Our target is a DUF374 domain-containing protein from Chloracidobacterium.

Here is its sequence: MTWRLAALATLATLALRALGWTARLDVSNLRDLPDPLHGYLPPSTPIIYAFWHNQILAATLFFQRRGIVVMTSLSRDGDIIAEVIRQFGFGAARGSATRGGVAALKAMVRAIRRGADAAFTIDGPKGPRYRAKEGAAMLASLSGAPIQPVCIVTERYWTLKTWDHFRVPKPFAVGRVFYGQPIWVRRGAAEDEIAAATAQLQAELDSLLSEWEARRATAC

And here is the 65-residue minibinder we start from: MFTEEEIELYIQLWRAYREARRRGFDLSAIRPAYERAHARSRRGEPPPRLRIRFVDGRAVIEEVA

A model of the two together, with the target as the first chain:
């Protein structure tokens, strides 16, 4: 059992590392930031990255080895994913499906208290695509860390026929990162404050995606 | 800084709100429960233990001893 799981995770990691070896990240648009992979805030400030589910693979390749903590399920598929992301230098906050991720949210709060950054795919795990959910805003409220909206893309990719239109970077693709304005949520925020922060996050992520699509249209 | 029990309570109430909204249920009981929990947290008191049920299209929230 465990050797089969480890072998699958290692094979997946090797395939992803081969893909990542060919890819290049262009951060020239972020040259004024002290750390282009941390957004607008100083690296000493823990943040919550928030992005669309179909950008996960690019995020894994380009934000690796930074100790970013992400949620994973307690299932066997979650075990494989947790090992893959561990080999890429991410932390995993594990949660039970029956409790709706309470344990995982608590684990993320603890990680932020220790100085780690956290990450959320805002429309996952089951969509609908490009519709922001409230998990990141709730984590921001509980932890005090701001949400850093981010769009992580490559110029060339394959699109899978999944609910999220999952993006697989093509070999040798050039990646880009765009950040939105950080979003702060009051500690212990009520439900309407959580909803308002989520609507703000929705608008930021929509704007980033539109900006990238506009840049692609003019680059040809 | 929230205790583990406070975090769990805030998550519980937030999830009850989301479920009620998703199903079009009456939300009127949830905000007062939130306010009571928040007031206790600001006073440094232990959070209440809550049992939350949905009955006839509305949330029923009870403190459990």
């Amino acid at each position: 059992m465990t050797w089969r799981l480890a072998a699958l995770a290692t094979l997946a990691t090797l395939a992803l590392r081969a893909l990542g070896w060919t890819a290049r990240l262009d951060v020239s648009n972020l040259r004024d930031l002290p750390d282009p992979l941390h957004g607008y805030l100083p690296p000493s400030t823990p943040i919550i990255y928030a992005f669309w589910h179909n950008q996960i693979l690019a995020a894994t390749l380009f934000f690796q080895r930074r100790g970013i903590v992400v949620m994973t399920s307690l299932s066997r598929d979650g075990d494989i994913i947790a090992e893959v992301i561990r080999q890429f230098g991410f932390g995993a906050a594990r949660g039970s499906a029956t409790r709706g991720g309470v344990a995982a949210l608590k684990a993320m709060v603890r990680a932020i208290r220790r100085g780690a950054d956290a990450a959320f795919t805002i429309d996952g795990p089951k969509g609908p695509r490009y519709r922001a959910k409230e998990g990141a805003a709730m984590l921001a409220s509980l932890s005090g860390a701001p949400i850093q909206p981010v769009c992580i893309v490559t110029e060339r990719y394959w699109t899978l026929k999944t609910w999220d239109h999952f993006r697989v970077p093509k070999p040798f693709a050039v990646g880009r990162v765009f950040y939105g304005q950080p979003i702060w949520v009051r500690r212990g925020a009520a439900e309407d404050e959580i909803a308002a922060a989520t609507a703000q996050l929705q608008a930021e992520l929509d704007s980033l995606l539109s900006e990238w699509e506009a840049r692609r249209a003019t680059a040809c | 800084m929230f205790t583990e029990e406070e975090i769990e309570l805030y998550i519980q109430l937030w999830r009850a709100y989301r479920e009620a909204r998703r199903r079009g249920f009456d939300l009127s009981a949830i905000r007062p429960a939130y306010e009571r929990a928040h007031a206790r947290s600001r006073r440094g008191e232990p959070p209440p233990r809550l049992r939350i049920r949905f009955v006839d299209g509305r949330a029923v929230i009870e403190e459990v001893a």

Everything we say about structures and binding comes from computed predictions, and none of it has been measured.

We begin with F2W+R31W. The binder's Phe2, in the opening loop, lies against the target's Leu142, Arg187 and Gly188 and makes a backbone hydrogen bond to Arg113. Its Arg31, in helix 2, touches the target's Ala190 and forms salt bridges with Glu191 and Asp192. We examine predicted binding and find a large loss relative to the parent sequence, meaning the best design so far. No reliable binding arrangement emerges. Tryptophan may crowd position 2, or the salt bridges may be missed.

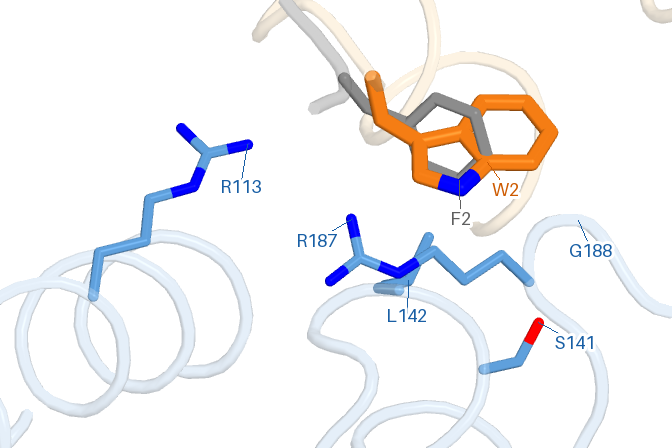
F2W laid onto the parent's pose, with the old side chain gray, the new one orange, and target residues including Arg113, Leu142 and Arg187 blue. Throughout, dashed lines are the polar contacts of just the one model drawn; the text goes by what most predictions agree on, which may be fewer bonds.

Next comes E8D+Y34I. Glu8, in the binder's helix 1, pairs with the target's Lys106, while Tyr34, in helix 2, rests on the target loop from Gly188 to Ala190. We would expect this variant to bind far more weakly than the parent sequence. It cannot be placed with confidence. Perhaps aspartate is too short, or branched isoleucine is a poor stand-in for a flat ring.

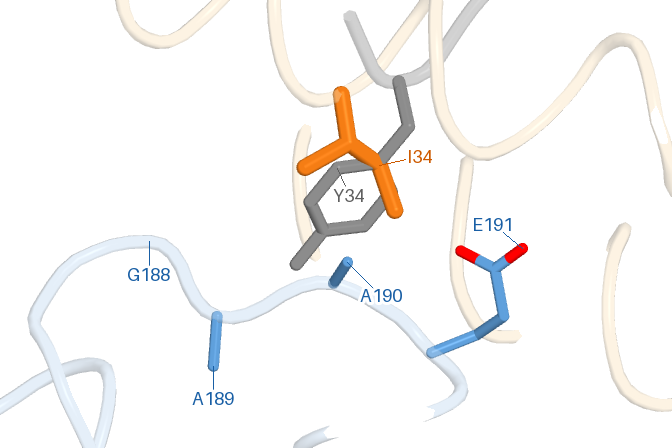
Y34I, with the target's Gly188, Ala189, Ala190 and Glu191.

F2A+Y10W changes the binder's Phe2 and, in helix 1, Tyr10, both of which touch the target's Leu142 and Gly188. According to the prediction, the pair makes the binder much worse at holding the target. Again there is no trustworthy complex. Removing one ring while enlarging its neighbor plausibly spoils the fit around Leu142.

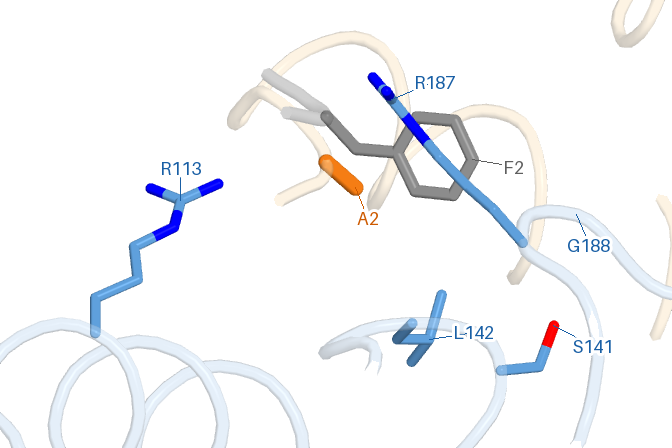
F2A, with target residues including Arg113, Leu142 and Gly188.

Now take I7V+Y10Q. Ile7, in the binder's helix 1, nestles among the target's Lys106, Val109 and Leu142, and Tyr10 meets Leu142 and Gly188. At a quick look, the pair seems to hurt predicted binding. Val7 no longer reaches the target's Lys106, and Gln10 lets go of Gly188. The binder's Glu4 also shifts its packing from Lys106 to Arg110. The smaller side chains probably cover this surface less completely.

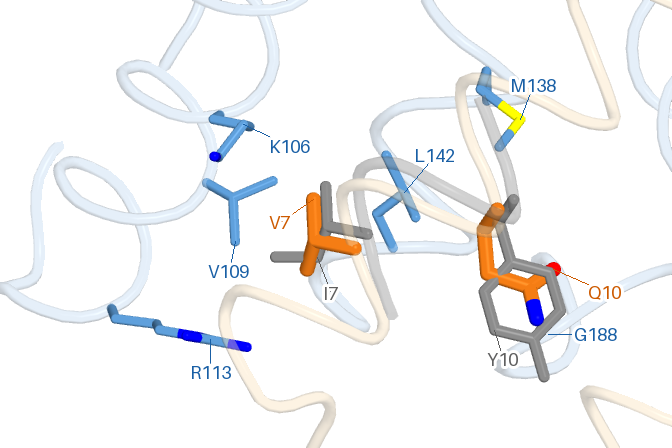
I7V+Y10Q, with target residues including Lys106, Val109, Leu142 and Gly188.

I11L+R18Y also alters helix 1, where Ile11 contacts the target's hydrophobic Val102, Leu105 and Leu142, and Arg18 only grazes its Glu134. Computed affinity, with the parent sequence as reference, falls sharply. Without a dependable complex, we cannot assign blame. Leucine is hydrophobic too, but branches differently, while tyrosine removes a positive charge near an acidic residue.

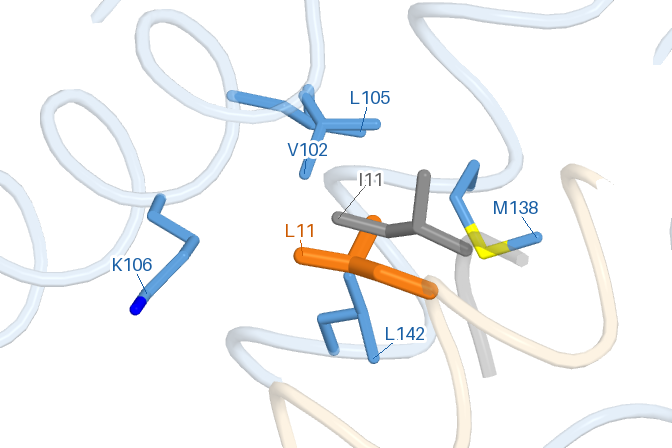
I11L, with target residues including Val102, Leu105 and Leu142.

Consider Y17A, which replaces a helix 1 tyrosine lying against the target's Glu191. Were the binder to take it on, the predicted result would be improved binding. Ala17 still touches Glu191, although the binder's Arg31 loses its salt bridge to that residue. The ring may be more bulk than this spot needs, and alanine suits a helix, but the contacts alone do not explain the gain. We carry Y17A forward.

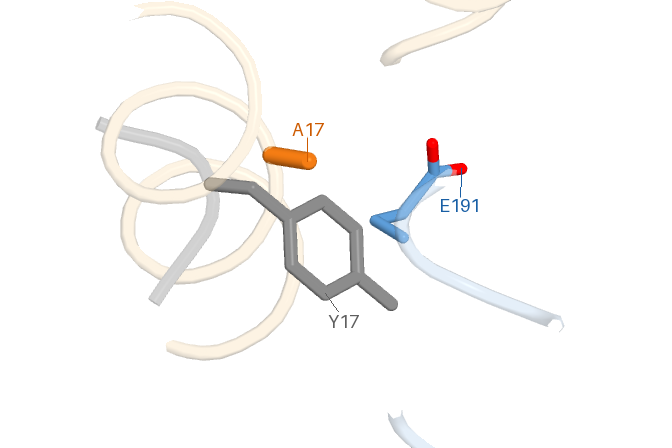
Y17A, with the target's Glu191.

In F2D+E35A, we replace the binder ring that meets the target's Leu142, Arg187 and Gly188, along with a helix 2 glutamate paired with the target's Arg186. Examining modelled binding, we find a loss relative to the parent sequence. Asp2 keeps only the backbone hydrogen bond to the target's Arg113, and Ala35 makes no lasting contact. The binder's Met1 moves onto Leu142 as Tyr10 leaves it, which apparently cannot make up for the missing ring and salt bridge.

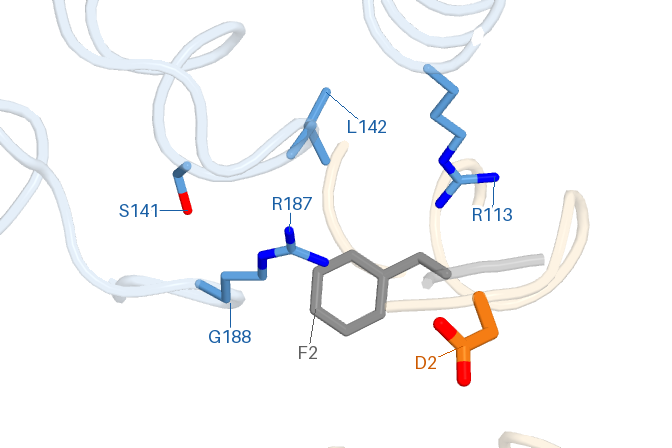
F2D, with target residues including Arg113, Leu142 and Arg187.

W14Y+R18K returns us to helix 1. Trp14 hydrogen-bonds to the target's Glu134 and lies against Met138 and Ile194, while Arg18 hardly reaches Glu134. We would expect this variant to bind more tightly than the parent sequence. Tyr14 preserves the tryptophan's contacts and adds the target's Glu191. Lys18 also touches Glu191 and forms a salt bridge with Glu134, taking over from the binder's Arg21. The binder's His38 gains a hydrogen bond to the backbone of the target's Gly188. The smaller ring and the lysine may together fit this acidic patch better, and we keep both.

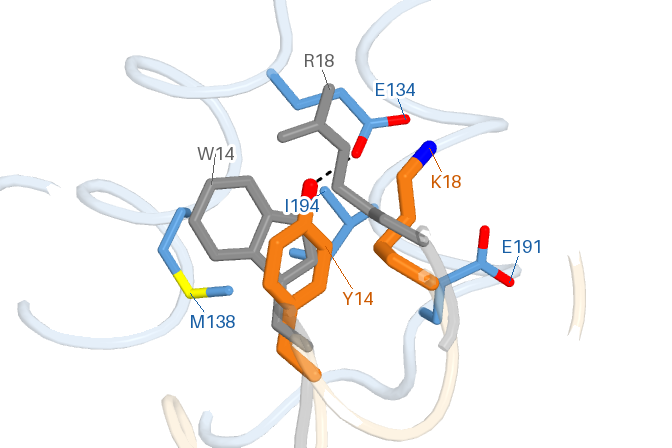
W14Y+R18K, with the target's Glu134, Met138, Glu191 and Ile194.

Next is M1I+I7F. The binder's Met1 leans on the target's Arg113, and Ile7 sits against Lys106, Val109 and Leu142. The prediction has this binder holding the target far less well. Ile1 retains its contact, but Phe7 loses Val109. Elsewhere in the binder, Phe2 loses its hydrogen bond, Ile11 leaves the target's Leu142, and Tyr14 sits less closely against Glu134. That pattern suggests an oversized ring disturbing the seating of helix 1.

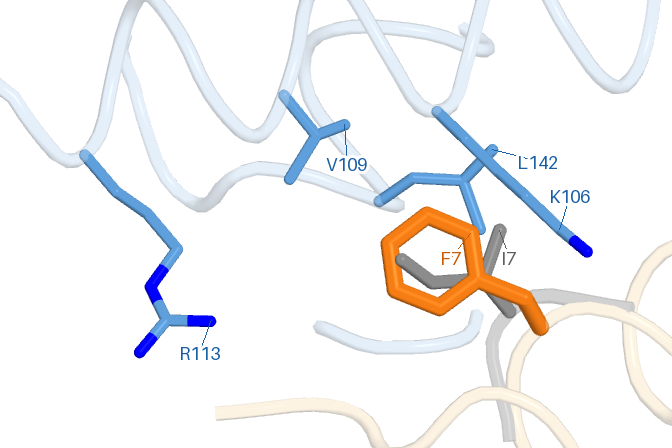
I7F, with the target's Lys106, Val109, Arg113 and Leu142.

I7R+Y14W puts a charge where Ile7 meets the target's Val109 and Leu142, and restores tryptophan where Tyr14 bonds to its Glu134. In brief, this seems to hurt predicted binding. The binder adopts a different pose, with Arg7 against the target's Trp184 and Trp14 against its Tyr40 and Gly180 to Pro182. Since tryptophan occupies the original site in earlier designs, arginine is the likelier cause.

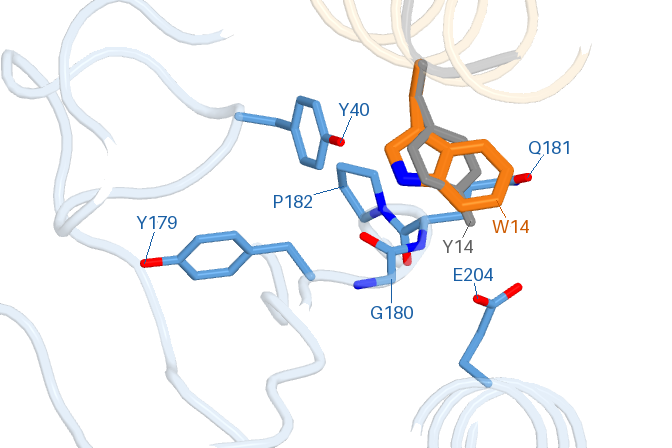
Y14W, with the parent binder laid onto the new pose near target residues including Tyr40, Gly180 and Pro182.

With I7K+Y10T, we change that same isoleucine and the tyrosine that touches the target's Gly188. Predicted affinity drops steeply against the parent sequence. The pose changes here too, and both new side chains meet the target's Trp184. A positive charge probably suits neither the hydrophobic patch at the original site nor the target's neighboring Lys106.

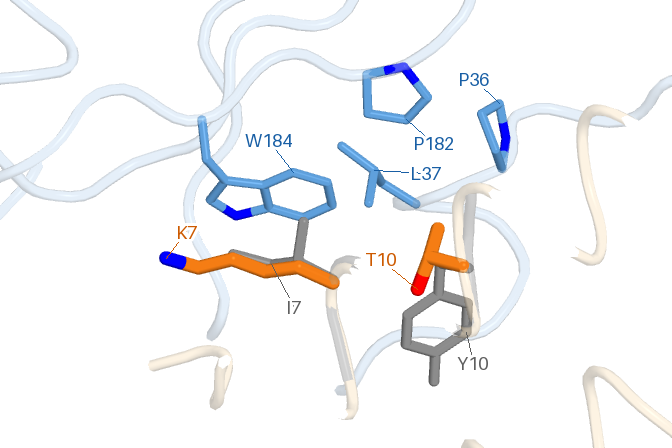
I7K+Y10T, with the parent binder laid onto the new pose near the target's Pro36, Leu37, Pro182 and Trp184.

E8P replaces the binder glutamate paired with the target's Lys106. Were the binder to adopt it, we would predict a large loss of binding. No convincing complex forms. Proline cannot make the salt bridge and lacks the backbone hydrogen a helix relies on, so both effects may contribute.

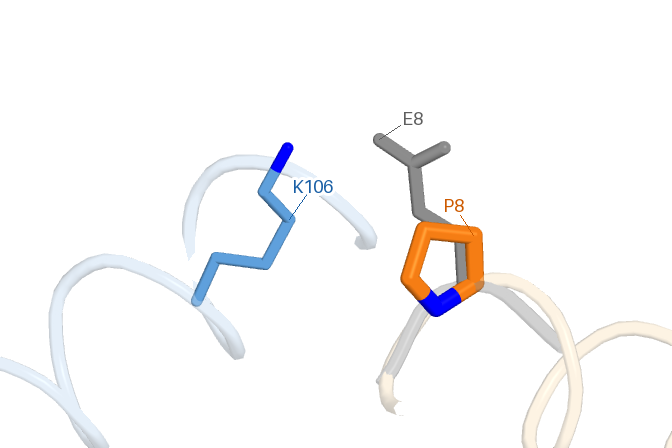
E8P laid onto the parent's pose, with the target's Lys106.

E4D shortens a glutamate early in helix 1 that forms salt bridges with the target's Lys106 and Arg110. When we examine computed binding, the result is rough parity with the parent sequence. Asp4 still touches Lys106 but pairs only with Arg110. That may suffice because the binder's Glu8 also engages Lys106. The parent sequence stays as it is.

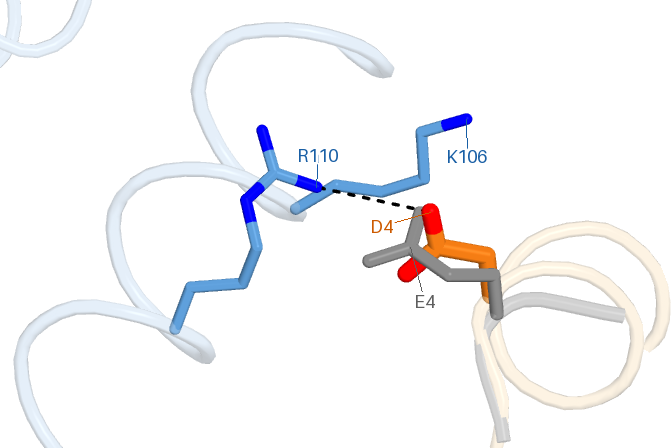
E4D, with the target's Lys106 and Arg110.

In T3V+A17S, the binder's loop residue Thr3 starts out just brushing the target's Arg113, and Ala17 touches Glu191. We would expect this variant to bind about as tightly as the parent sequence. Val3 settles against Arg113 and Ser17 keeps Glu191, but the binder's Phe2 loses its hold on Arg113, Leu142 and Arg187. Gains and losses may cancel, and neither substitution is kept.

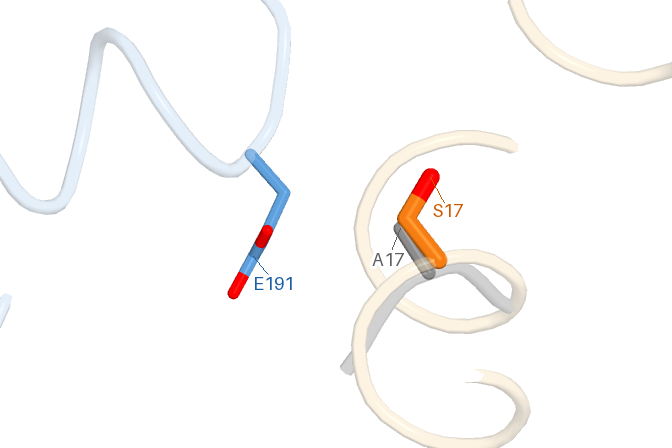
A17S, with the target's Glu191.

E4D+S41H shortens the glutamate facing the target's Lys106 and Arg110, and replaces a helix 2 serine with no persistent target contact. According to the prediction, the binder becomes better at holding the target. Asp4 behaves as before, and His41 finds no steady partner. Because E4D alone is neutral, the gain seems to need His41, by itself or with Asp4, though the contacts do not say why. Both go forward.

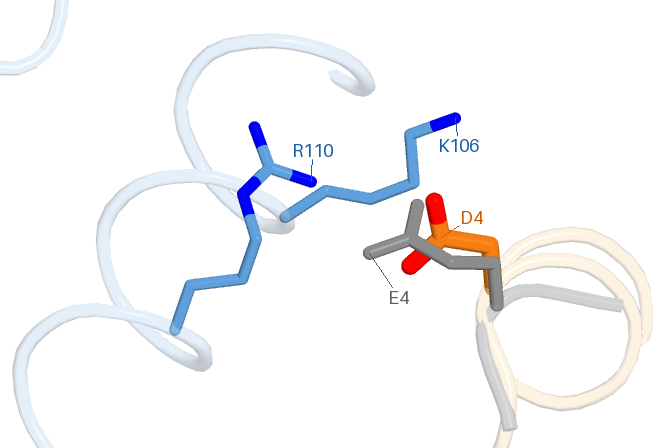
E4D within E4D+S41H, with the target's Lys106 and Arg110.

A17G removes the binder methyl group that touches the target's Glu191. On a quick pass, the prediction looks neutral for binding. Gly17 only skims Glu191, while the binder's Tyr34 picks up the target's Ala189. Side-chain contact at position 17 apparently matters little, and alanine stays.

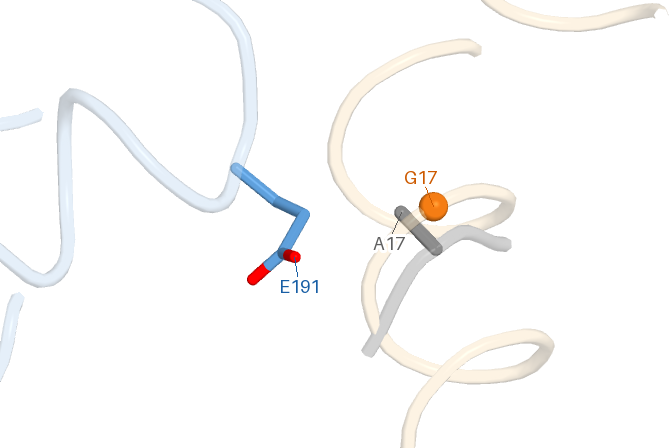
A17G, with the target's Glu191.

K18E+Y34F reverses the charge of the lysine paired with the target's Glu134, and removes the hydroxyl from the ring resting on its Ala190. Modelled affinity decreases relative to the parent sequence. Phe34 keeps its contact, but Glu18 now sits close to the like-charged Glu134. The binder's Tyr14 abandons Glu134 and hydrogen-bonds to the target's Ser141 and Ala189 backbone instead. Charge repulsion is the likely culprit, although neither substitution is tested alone.

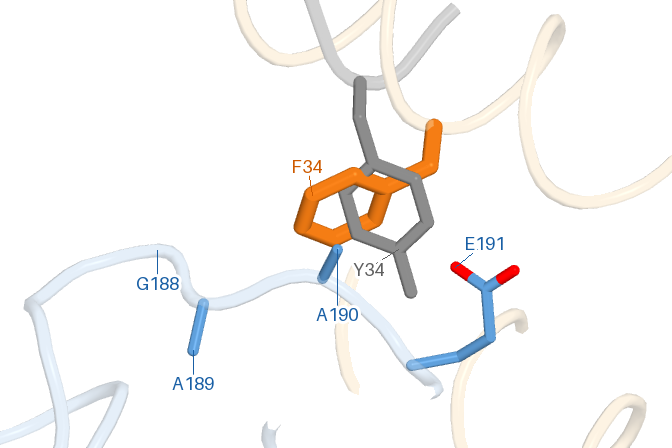
Y34F, with the target's Gly188, Ala189, Ala190 and Glu191.

Y10N replaces the binder ring lying on the target's Gly188. Were the binder to take this on, the expected result would be weaker binding. Asn10 touches the target's Leu142 instead, and the binder's Lys18 loses contact with Glu191. A short polar side chain probably cannot span the distance to the target loop.

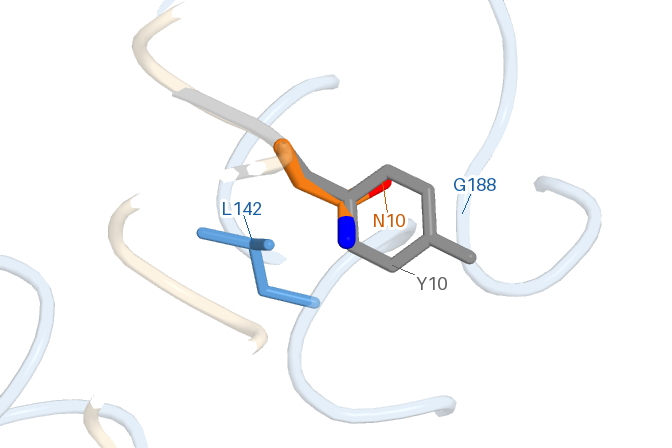
Y10N, with the target's Leu142 and Gly188.

Our best design overall therefore carries E4D+W14Y+Y17A+R18K+S41H. It is predicted to bind far better than the starting design, through a confidently modelled interface.

Here is its sequence: MFTDEEIELYIQLYRAAKEARRRGFDLSAIRPAYERAHARHRRGEPPPRLRIRFVDGRAVIEEVA

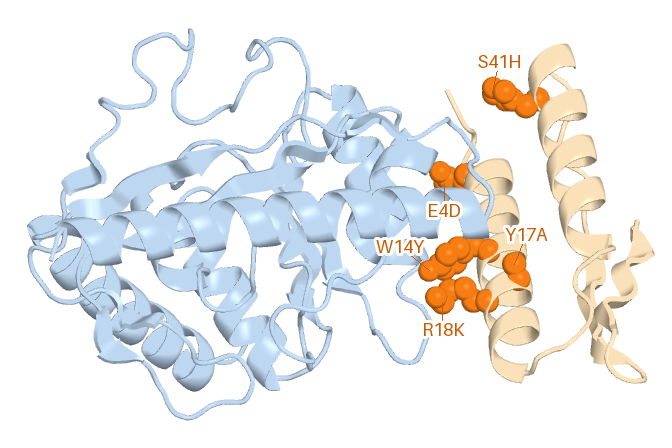
The final complex, with the target pale blue, the binder pale orange, and side chains that differ from the start as orange spheres.

So what does this target want from a binder? The predictions favor a helix that lays Ile7 and Ile11 on the target's hydrophobic Val102, Leu105, Val109 and Leu142. They favor aromatic rings at binder positions 2, 10 and 34, against the target loop from Arg187 to Ala190, and the best design keeps His38 bonded to the target's Arg186. Much of this evidence comes from paired substitutions, so individual preferences remain inferences.

The favored charges complement the target's: acidic residues at binder positions 4 and 8 face Arg110 and Lys106, while Lys18, together with Tyr14, faces Glu134 and Glu191. Binder position 17 does best when small, and His41 is favored alongside Asp4 for reasons we cannot see. The predictions argue against shrinking, enlarging or adding positive charge to position 7, stripping the ring from position 2 or 10, placing an acid beside the target's Glu134, and interrupting helix 1 with proline.